# Nanobody variants against a glycosyl transferase family 28 domain protein

The target is a glycosyl transferase family 28 C-terminal domain-containing protein from the Terrabacteria group.

Target sequence: MIFVTVGTHEQSFNRLIQCIDELKLENVISENIVIQTGFSTYVPLNCEWKKIFSYKEMKEMVHDARIIITHGGPSSFIMPLQVGKIPIVVPRQKQFDEHVNDHQLEFAKEVEKRQGNIIVIEGIEQLQNKILNYDQIVMEMPKGIKSHNKKFNNELEKLVEEIFTVALK

Starting nanobody, numbered sequentially along the chain: QVQLVETGGGLVQPGGSLRLSCAASGFTVSDSWLGWARQVPGKGLEWVSRIFIDGRITYQDSVKGRFTISRDNAKSTVYLQMNSLKPEDTAVYYCAKNEGTEESGRFLWGQGTQVTVSS

Modelled complex:
């Protein structure tokens, strides 16, 4: 199954939810889809959904999913990485009124550049191709990237501290 | 107990017609969206047609003009009239409803009925 989370930020992320729902409607994706919709206003018609998942439920979804699609919040896309799964990351963007700034986009692009262990989607039209070719994309990644080893986790924590230290304080 | 039971499948020649019925129980049919999905051999489920609470109707592009969904609230039944059937319409057809709250949404499925379109 495919698990999608938009996080729990107060601004809507309908751009992602609607894209996924339409891909299911058009039968582009035949796999089961479960969406955490948070506070987004679009109600899926073609996918299963729940507004808020507990931490335990999130871990279960990430464990059971073949593909995890997240917003650009680090806590959301780190979770699949910790179990050796490569997330598709669709950062929230200010231009779409999804966030007050573009920090998710900037951070996700930097992680992709430095680590090569996430698939960043800036234009929503790219999402279909990444889903349909996901297995091939991941298979072509360097072997060490799919590991959740100590070195990988340390590099990610270091990057998070470098990018968000000022914002956290 | 909420249940959905499909009937009306069978073997039909290309260009033929079938009418699928979904008998619903345990809920008020007019208070839910109801619809049809199909599982084509070797593929997952795909949506075919739905009728929403407000009466809006949707169809998959490949069936528009050939299939008609309808609802009989008095009989608690949803129908799929399938005309001009093609071999690619061969599938197990499932009736579905939304099941959920303001906080979540799921689908409830029937057992399915086989439709085979073959010479």
């Amino acid at each position: 199954m495919i698990f999608v989370t938009v996080g729990t930020h107060e601004q809507s992320f309908n751009r992602l939810i609607q894209c996924i729902d339409e891909l299911k409607l058009e039968n582009v994706i035949s796999e089961n889809i479960v969406i955490q919709t948070g506070f987004s206003t679009y109600v899926p018609l073609n996918c299963e959904w729940k507004k808020i998942f507990s931490y335990k439920e999130m871990k279960e979804m990430v464990h059971d999913a073949r593909i995890i699609i997240t917003h650009g919040g680090p806590s959301s896309f780190i979770m699949p990485l910790q179990v050796g799964k490569i997330p598709i990351v669709v950062p929230r963007q200010k231009q779409f009124d999804e966030h007050v700034n573009d920090h998710q986009l900037e951070f996700a692009k930097e992680v992709e550049k430095r680590q090569g262990n996430i698939i960043v989607i800036e234009g929503i039209e790219q999402l279909q191709n990444k889903i349909l070719n996901y297995d091939q994309i991941v298979m072509e990644m360097p072997k060490g990237i799919k590991s959740h080893n100590k070195k990988f986790n340390n590099e990610l924590e270091k990057l998070v501290e470098e990018i968000f230290t000022v914002a956290l304080k | 107990q909420v249940q959905l039971v499909e009937t009306g499948g069978g073997l039909v020649q290309p260009g033929g017609s079938l009418r699928l019925s979904c008998a619903a129980s345990g809920f008020t049919v007019s208070d839910s969206w109801l619809g049809w999905a199909r599982q084509v051999p070797g593929k997952g489920l795909e949506w075919v047609s739905r009728i929403f609470i407000d009466g809006r109707i949707t169809y998959q592009d490949s069936v528009k003009g050939r299939f008609t969904i309808s609802r009989d609230n008095a009989k608690s039944t949803v129908y799929l009239q399938m005309n001009s059937l093609k071999p690619e319409d061969t599938a197990v057809y499932y009736c579905a409803k939304n099941e959920g709250t303001e906080e979540s949404g799921r689908f409830l499925w029937g057992q399915g009925t086989q439709v085979t379109v073959s010479s």

All structures and outcomes here are a structural model's predictions, plausible but not verified by measurement.

1. With the starting nanobody as the template, what do S104→P and G105→M in CDR3 do? They are expected to reduce affinity greatly. In the template, S104 rests against target K50, and the G105 backbone hydrogen-bonds to that of target W49. The variant cannot be placed reliably on the target. Proline restricts the backbone and methionine adds bulk, so either could upset this pairing.

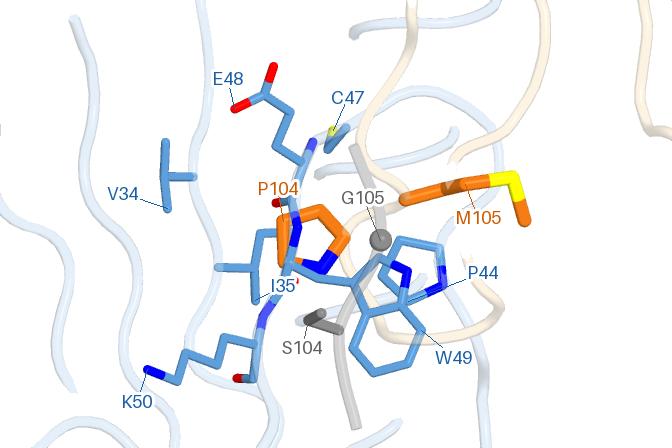
S104→P and G105→M are overlaid on the template's pose near target W49 and K50, with old side chains gray, new ones orange and target residues blue. Throughout, dashed lines are the polar contacts of just the one model drawn; some don't hold up in repeat predictions, and the text doesn't count them.

2. How does the template respond to R50→I in CDR2 with G105→I in CDR3? This variant is predicted to bind far worse, and its position on the target is uncertain. Binder R50 normally hydrogen-bonds to target N46 and the backbone of target L45, which an isoleucine side chain cannot do. A branched residue at 105 may also strain the pairing with target W49.

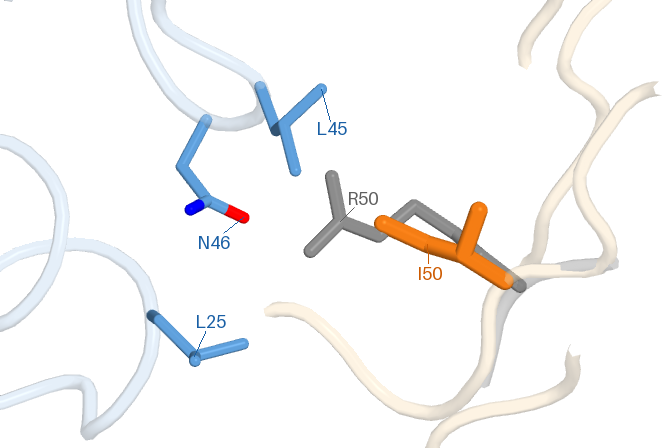
R50→I is overlaid on the template's pose beside target L25, L45 and N46.

3. What follows from S104→W and F107→N, both in CDR3? The pair is expected to hurt binding. Binder F107 lies across target N46, C47 and E48, a surface that asparagine would probably cover less well, while tryptophan puts a large ring where serine meets target K50. No dependable arrangement emerges for the variant, so both explanations are tentative.

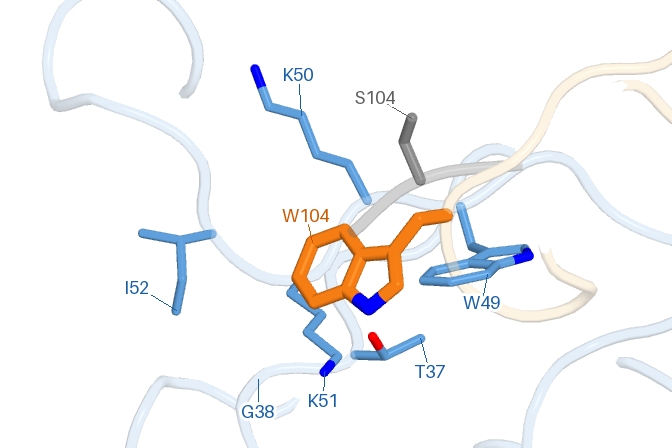
S104→W is superimposed on the template's pose near target W49, K50, K51 and I52.

4. What if CDR3 takes E103→G and S104→Y? The prediction is worse binding. The template pairs its E103 backbone with that of target K51, next to the contact between S104 and target K50. Glycine may loosen this stretch and tyrosine may crowd it, but the variant's placement is too uncertain to tell.

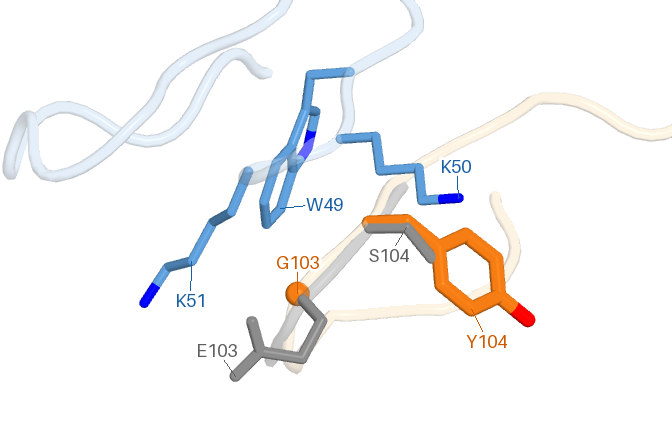
E103→G and S104→Y appear with target W49, K50 and K51.

5. What does G100→I in CDR3 do alone? It is expected to enhance affinity. Glycine has no consistent contact with the target, whereas isoleucine just reaches target W49. A hydrophobic side chain suits that aromatic neighbour, though the contact is so light that stiffening of the loop may also matter. I100 joins the template.

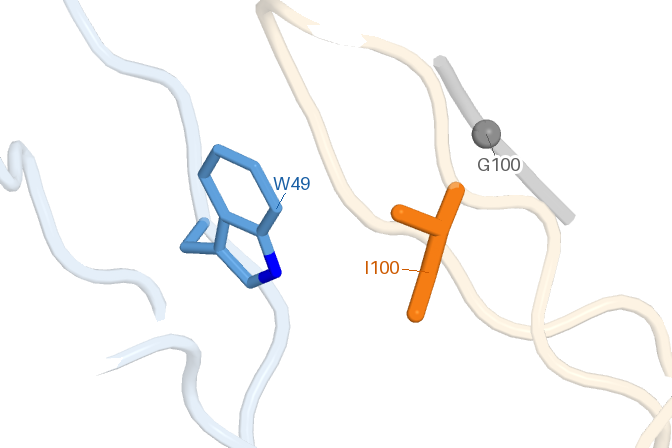
G100→I is shown beside target W49.

6. How do E103→A and G105→N in CDR3 fare? Together they are expected to help. Both positions keep their backbone bonds, 103 to target K51 and 105 to target W49. The asparagine also hydrogen-bonds to the backbone of target C47 and leans on W49. Elsewhere, binder I100 settles against W49 and binder W33 bonds to the backbone of target L45. The new amide is a plausible source of the gain, although this variant does not separate the changes. Both are carried forward.

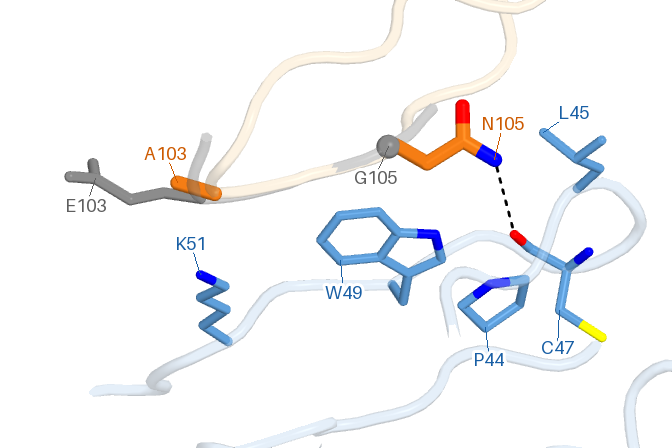
E103→A and G105→N are shown with target L45, C47, W49 and K51.

7. What is the effect of T58→Y in CDR2? The variant is predicted to bind better. Threonine makes no lasting contact, while the longer tyrosine lies against target L25 and hydrogen-bonds to its backbone, apparently using both ring and hydroxyl. Binder W47 gains contact with target K24 and a bond to the backbone of target N46, and binder N98 replaces W33 in bonding to the backbone of target L45. A backbone bond from binder F107 to target E48 is lost. Y58 enters the template.

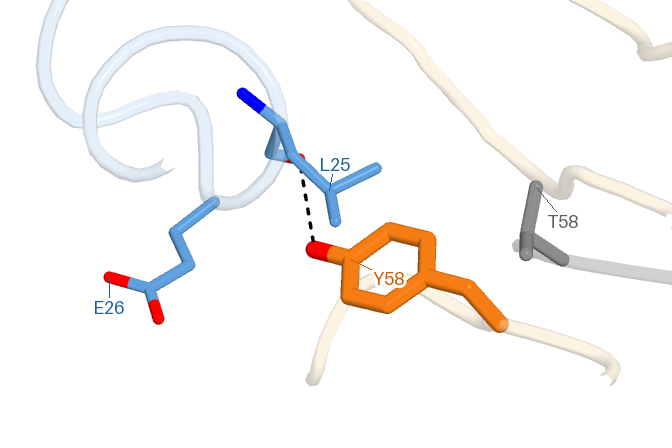
T58→Y is drawn next to target L25 and E26.

8. What happens with W33→H in CDR1 and A103→E in CDR3? This combination is expected to enhance affinity. Histidine sits against target L45 as tryptophan does, and the restored glutamate keeps the backbone bond to target K51, so the contacts do not explain the gain. A smaller ring might fit better, or a negative charge might suit target K50 and K51. The template takes both changes.

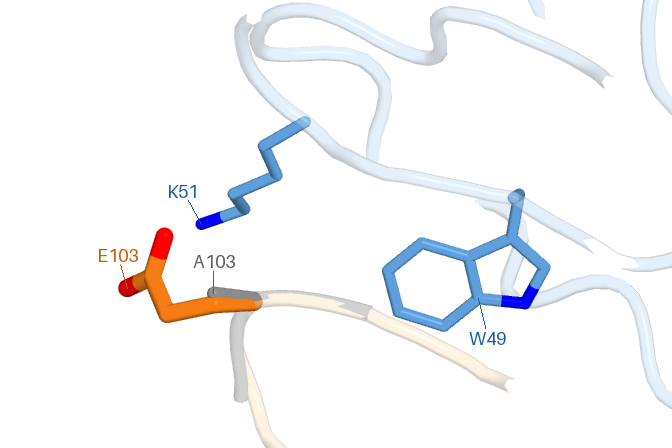
A103→E appears beside target W49 and K51.

9. How does R106→K in CDR3 compare? Predicted binding is about the same. Either side chain only grazes target E48, and both are positively charged, so the exchange probably alters little at the interface. The template keeps R106.

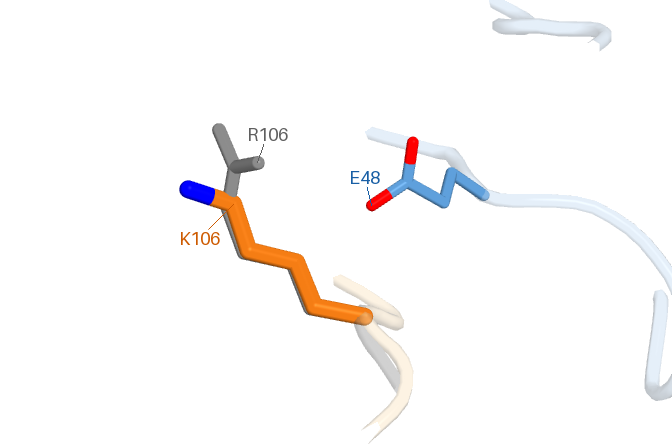
R106→K is shown near target E48.

10. What comes of N105→Y in CDR3? It is expected to hurt binding badly. Tyrosine keeps the backbone pairing and packing with target W49, but trades the bond to the target C47 backbone for one to the backbone of target L45, which it also presses against. Binder N98 loses its own bond to that backbone, suggesting that the ring displaces a useful neighbour. A new backbone bond from binder E102 to target K51 does not compensate.

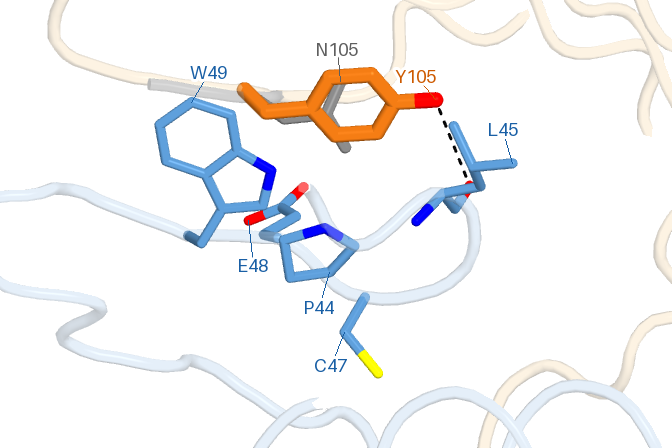
N105→Y is shown among target P44, L45, C47, E48 and W49.

11. Where do Y58→I in CDR2 and I100→T in CDR3 lead? The variant is predicted to bind worse. Isoleucine still touches target L25 but has no hydroxyl to bond to its backbone, and the smaller, more polar threonine only brushes target W49. Either loss could contribute, even though binder E102 again gains its bond to target K51.

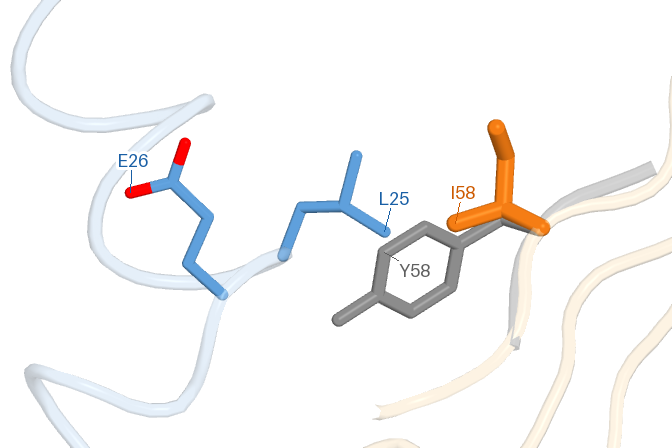
Y58→I is drawn with target L25 and E26.

12. What does N98→M in CDR3 do? A large reduction in affinity is expected. Methionine rests against target L45 but gives up asparagine's hydrogen bond to that residue's backbone. Binder N105 adds contacts with target E48 and W49, and binder E102 bonds to target K51, yet these do not offset the change. A short polar side chain seems to serve position 98 better than a longer hydrophobic one.

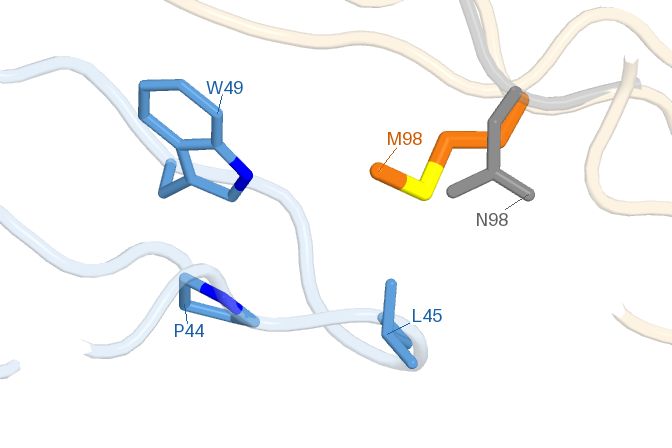
N98→M appears with target P44, L45 and W49.

13. How does the template take R50→F in CDR2 with R106→Y in CDR3? Binding is predicted to be far worse, and no reliable complex emerges. Phenylalanine cannot supply arginine's hydrogen bonds to target L45 and N46. Since binder R106 hardly reaches target E48, position 50 is the likelier cause, but here, as in variant 2, it does not change alone.

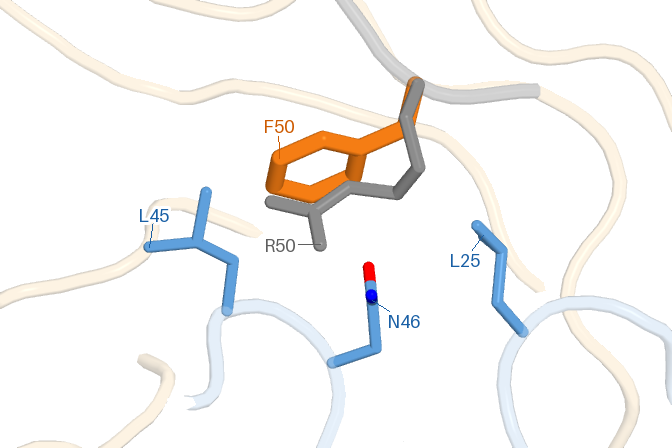
R50→F is overlaid on the template's pose near target L25, L45 and N46.

14. What about F52→Y in CDR2 with N98→E in CDR3? These changes are expected to reduce affinity sharply. Tyrosine keeps phenylalanine's contact with target L45 and adds a hydrogen bond to target N46. Glutamate loses the bond to the L45 backbone and merely skims target P44, L45 and W49, perhaps because it is longer than asparagine and lacks its hydrogen-bond donor. Binder I100 also loses its packing against target W49, while binder E102 and N105 gain the same contacts as in variant 12.

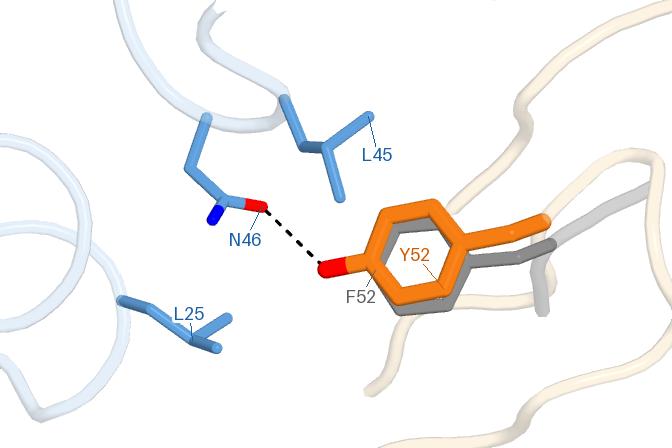
F52→Y is shown beside target L25, L45 and N46.

15. What results from T101→L and S104→A in CDR3? The variant is predicted to bind much worse. Contacts at the changed positions offer little explanation: residue 101 still grazes target W49, and residue 104 still meets target K50. Binder I100 no longer packs against W49, which may reflect a shift in the loop caused by either change.

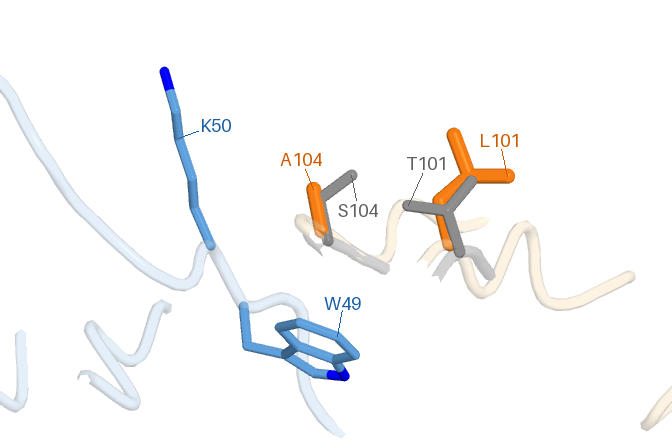
T101→L and S104→A are drawn with target W49 and K50.

16. How does N105→S in CDR3 fare? It is expected to hurt. Serine preserves the backbone pairing and packing with target W49 but loses the bond to the target C47 backbone, probably because it is too short. Binder I100 loses its packing against W49 as binder E102 gains a bond to target K51. Together with variant 10, this suggests that asparagine has a suitable reach here.

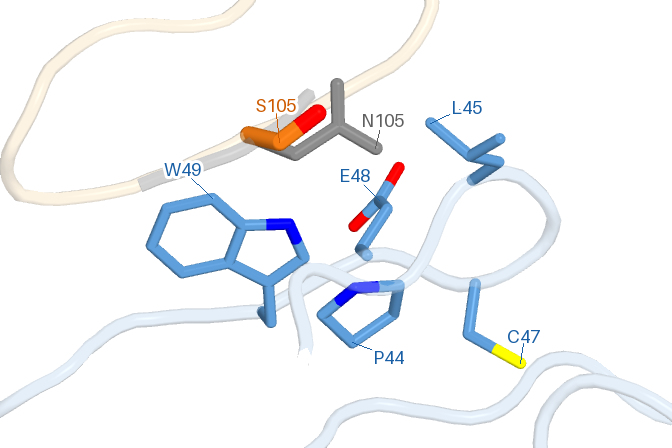
N105→S appears among target P44, L45, C47, E48 and W49.

17. What happens when F52→Y in CDR2 comes with I100→N in CDR3? Affinity is expected to stay about level. Tyrosine again lies against target L45 and bonds to target N46, while asparagine gives up isoleucine's contact with target W49. The effects may cancel, or both may be small. Tolerance of Y52 here points toward N98→E as the main problem in variant 14. The template is unchanged.

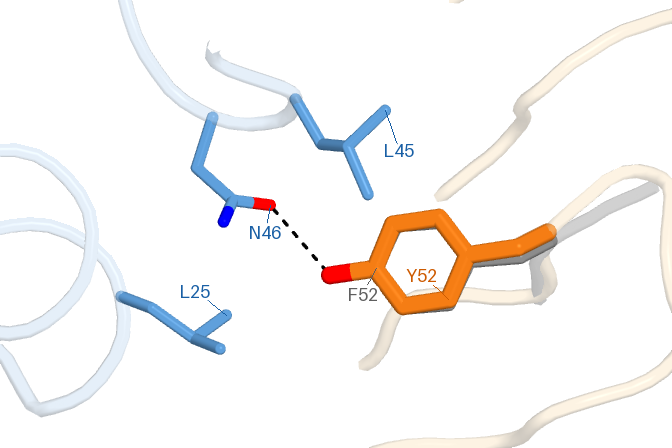
F52→Y is drawn near target L25, L45 and N46.

The best design overall is variant 8, which carries W33→H, T58→Y, G100→I and G105→N. It is predicted to bind far better than the starting nanobody, with a confidently modelled interface.

Final sequence: QVQLVETGGGLVQPGGSLRLSCAASGFTVSDSHLGWARQVPGKGLEWVSRIFIDGRIYYQDSVKGRFTISRDNAKSTVYLQMNSLKPEDTAVYYCAKNEITEESNRFLWGQGTQVTVSS

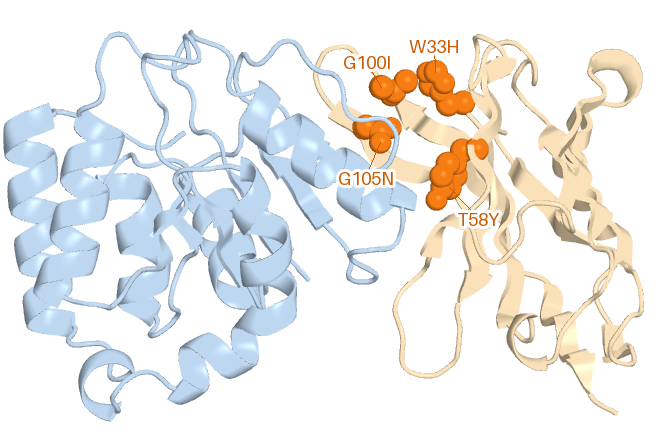
The whole final complex shows the target in pale blue and the binder in pale orange, with side chains that differ from the start as orange spheres.

The predictions favor a binder whose CDR3 runs along the target's strand from E48 to K50, with binder residues 103 and 105 pairing backbone to backbone with target K51 and W49. They also favor side chains that hydrogen-bond to exposed target backbone: asparagine at 105 for target C47, asparagine at 98 and arginine at 50 for target L45, and tyrosine at 58 for target L25 in the nearby helix.

Packing surrounds these bonds. Binder H33 and F52 meet target L45, binder F107 covers target N46 to E48, and binder S104 sits against target K50. Isoleucine at 100, beside target W49, is favored over glycine, though its contact may be dispensable. The binder's framework residues L45, E46 and W47 engage the target between K24 and N27, and no variant tests them.

The clearest changes to avoid, according to the predictions, are a bulky ring or a shorter side chain in place of binder N105, and a longer side chain that abandons the hydrogen bond of binder N98. Hydrophobic replacements for binder R50 and departures from binder S104 or F107 also look unfavorable, although that evidence comes only from paired changes. Binder position 106 accepts either arginine or lysine. Extra contacts alone are a poor guide, since several variants gain them while losing a bond to the target's backbone and are predicted to bind worse.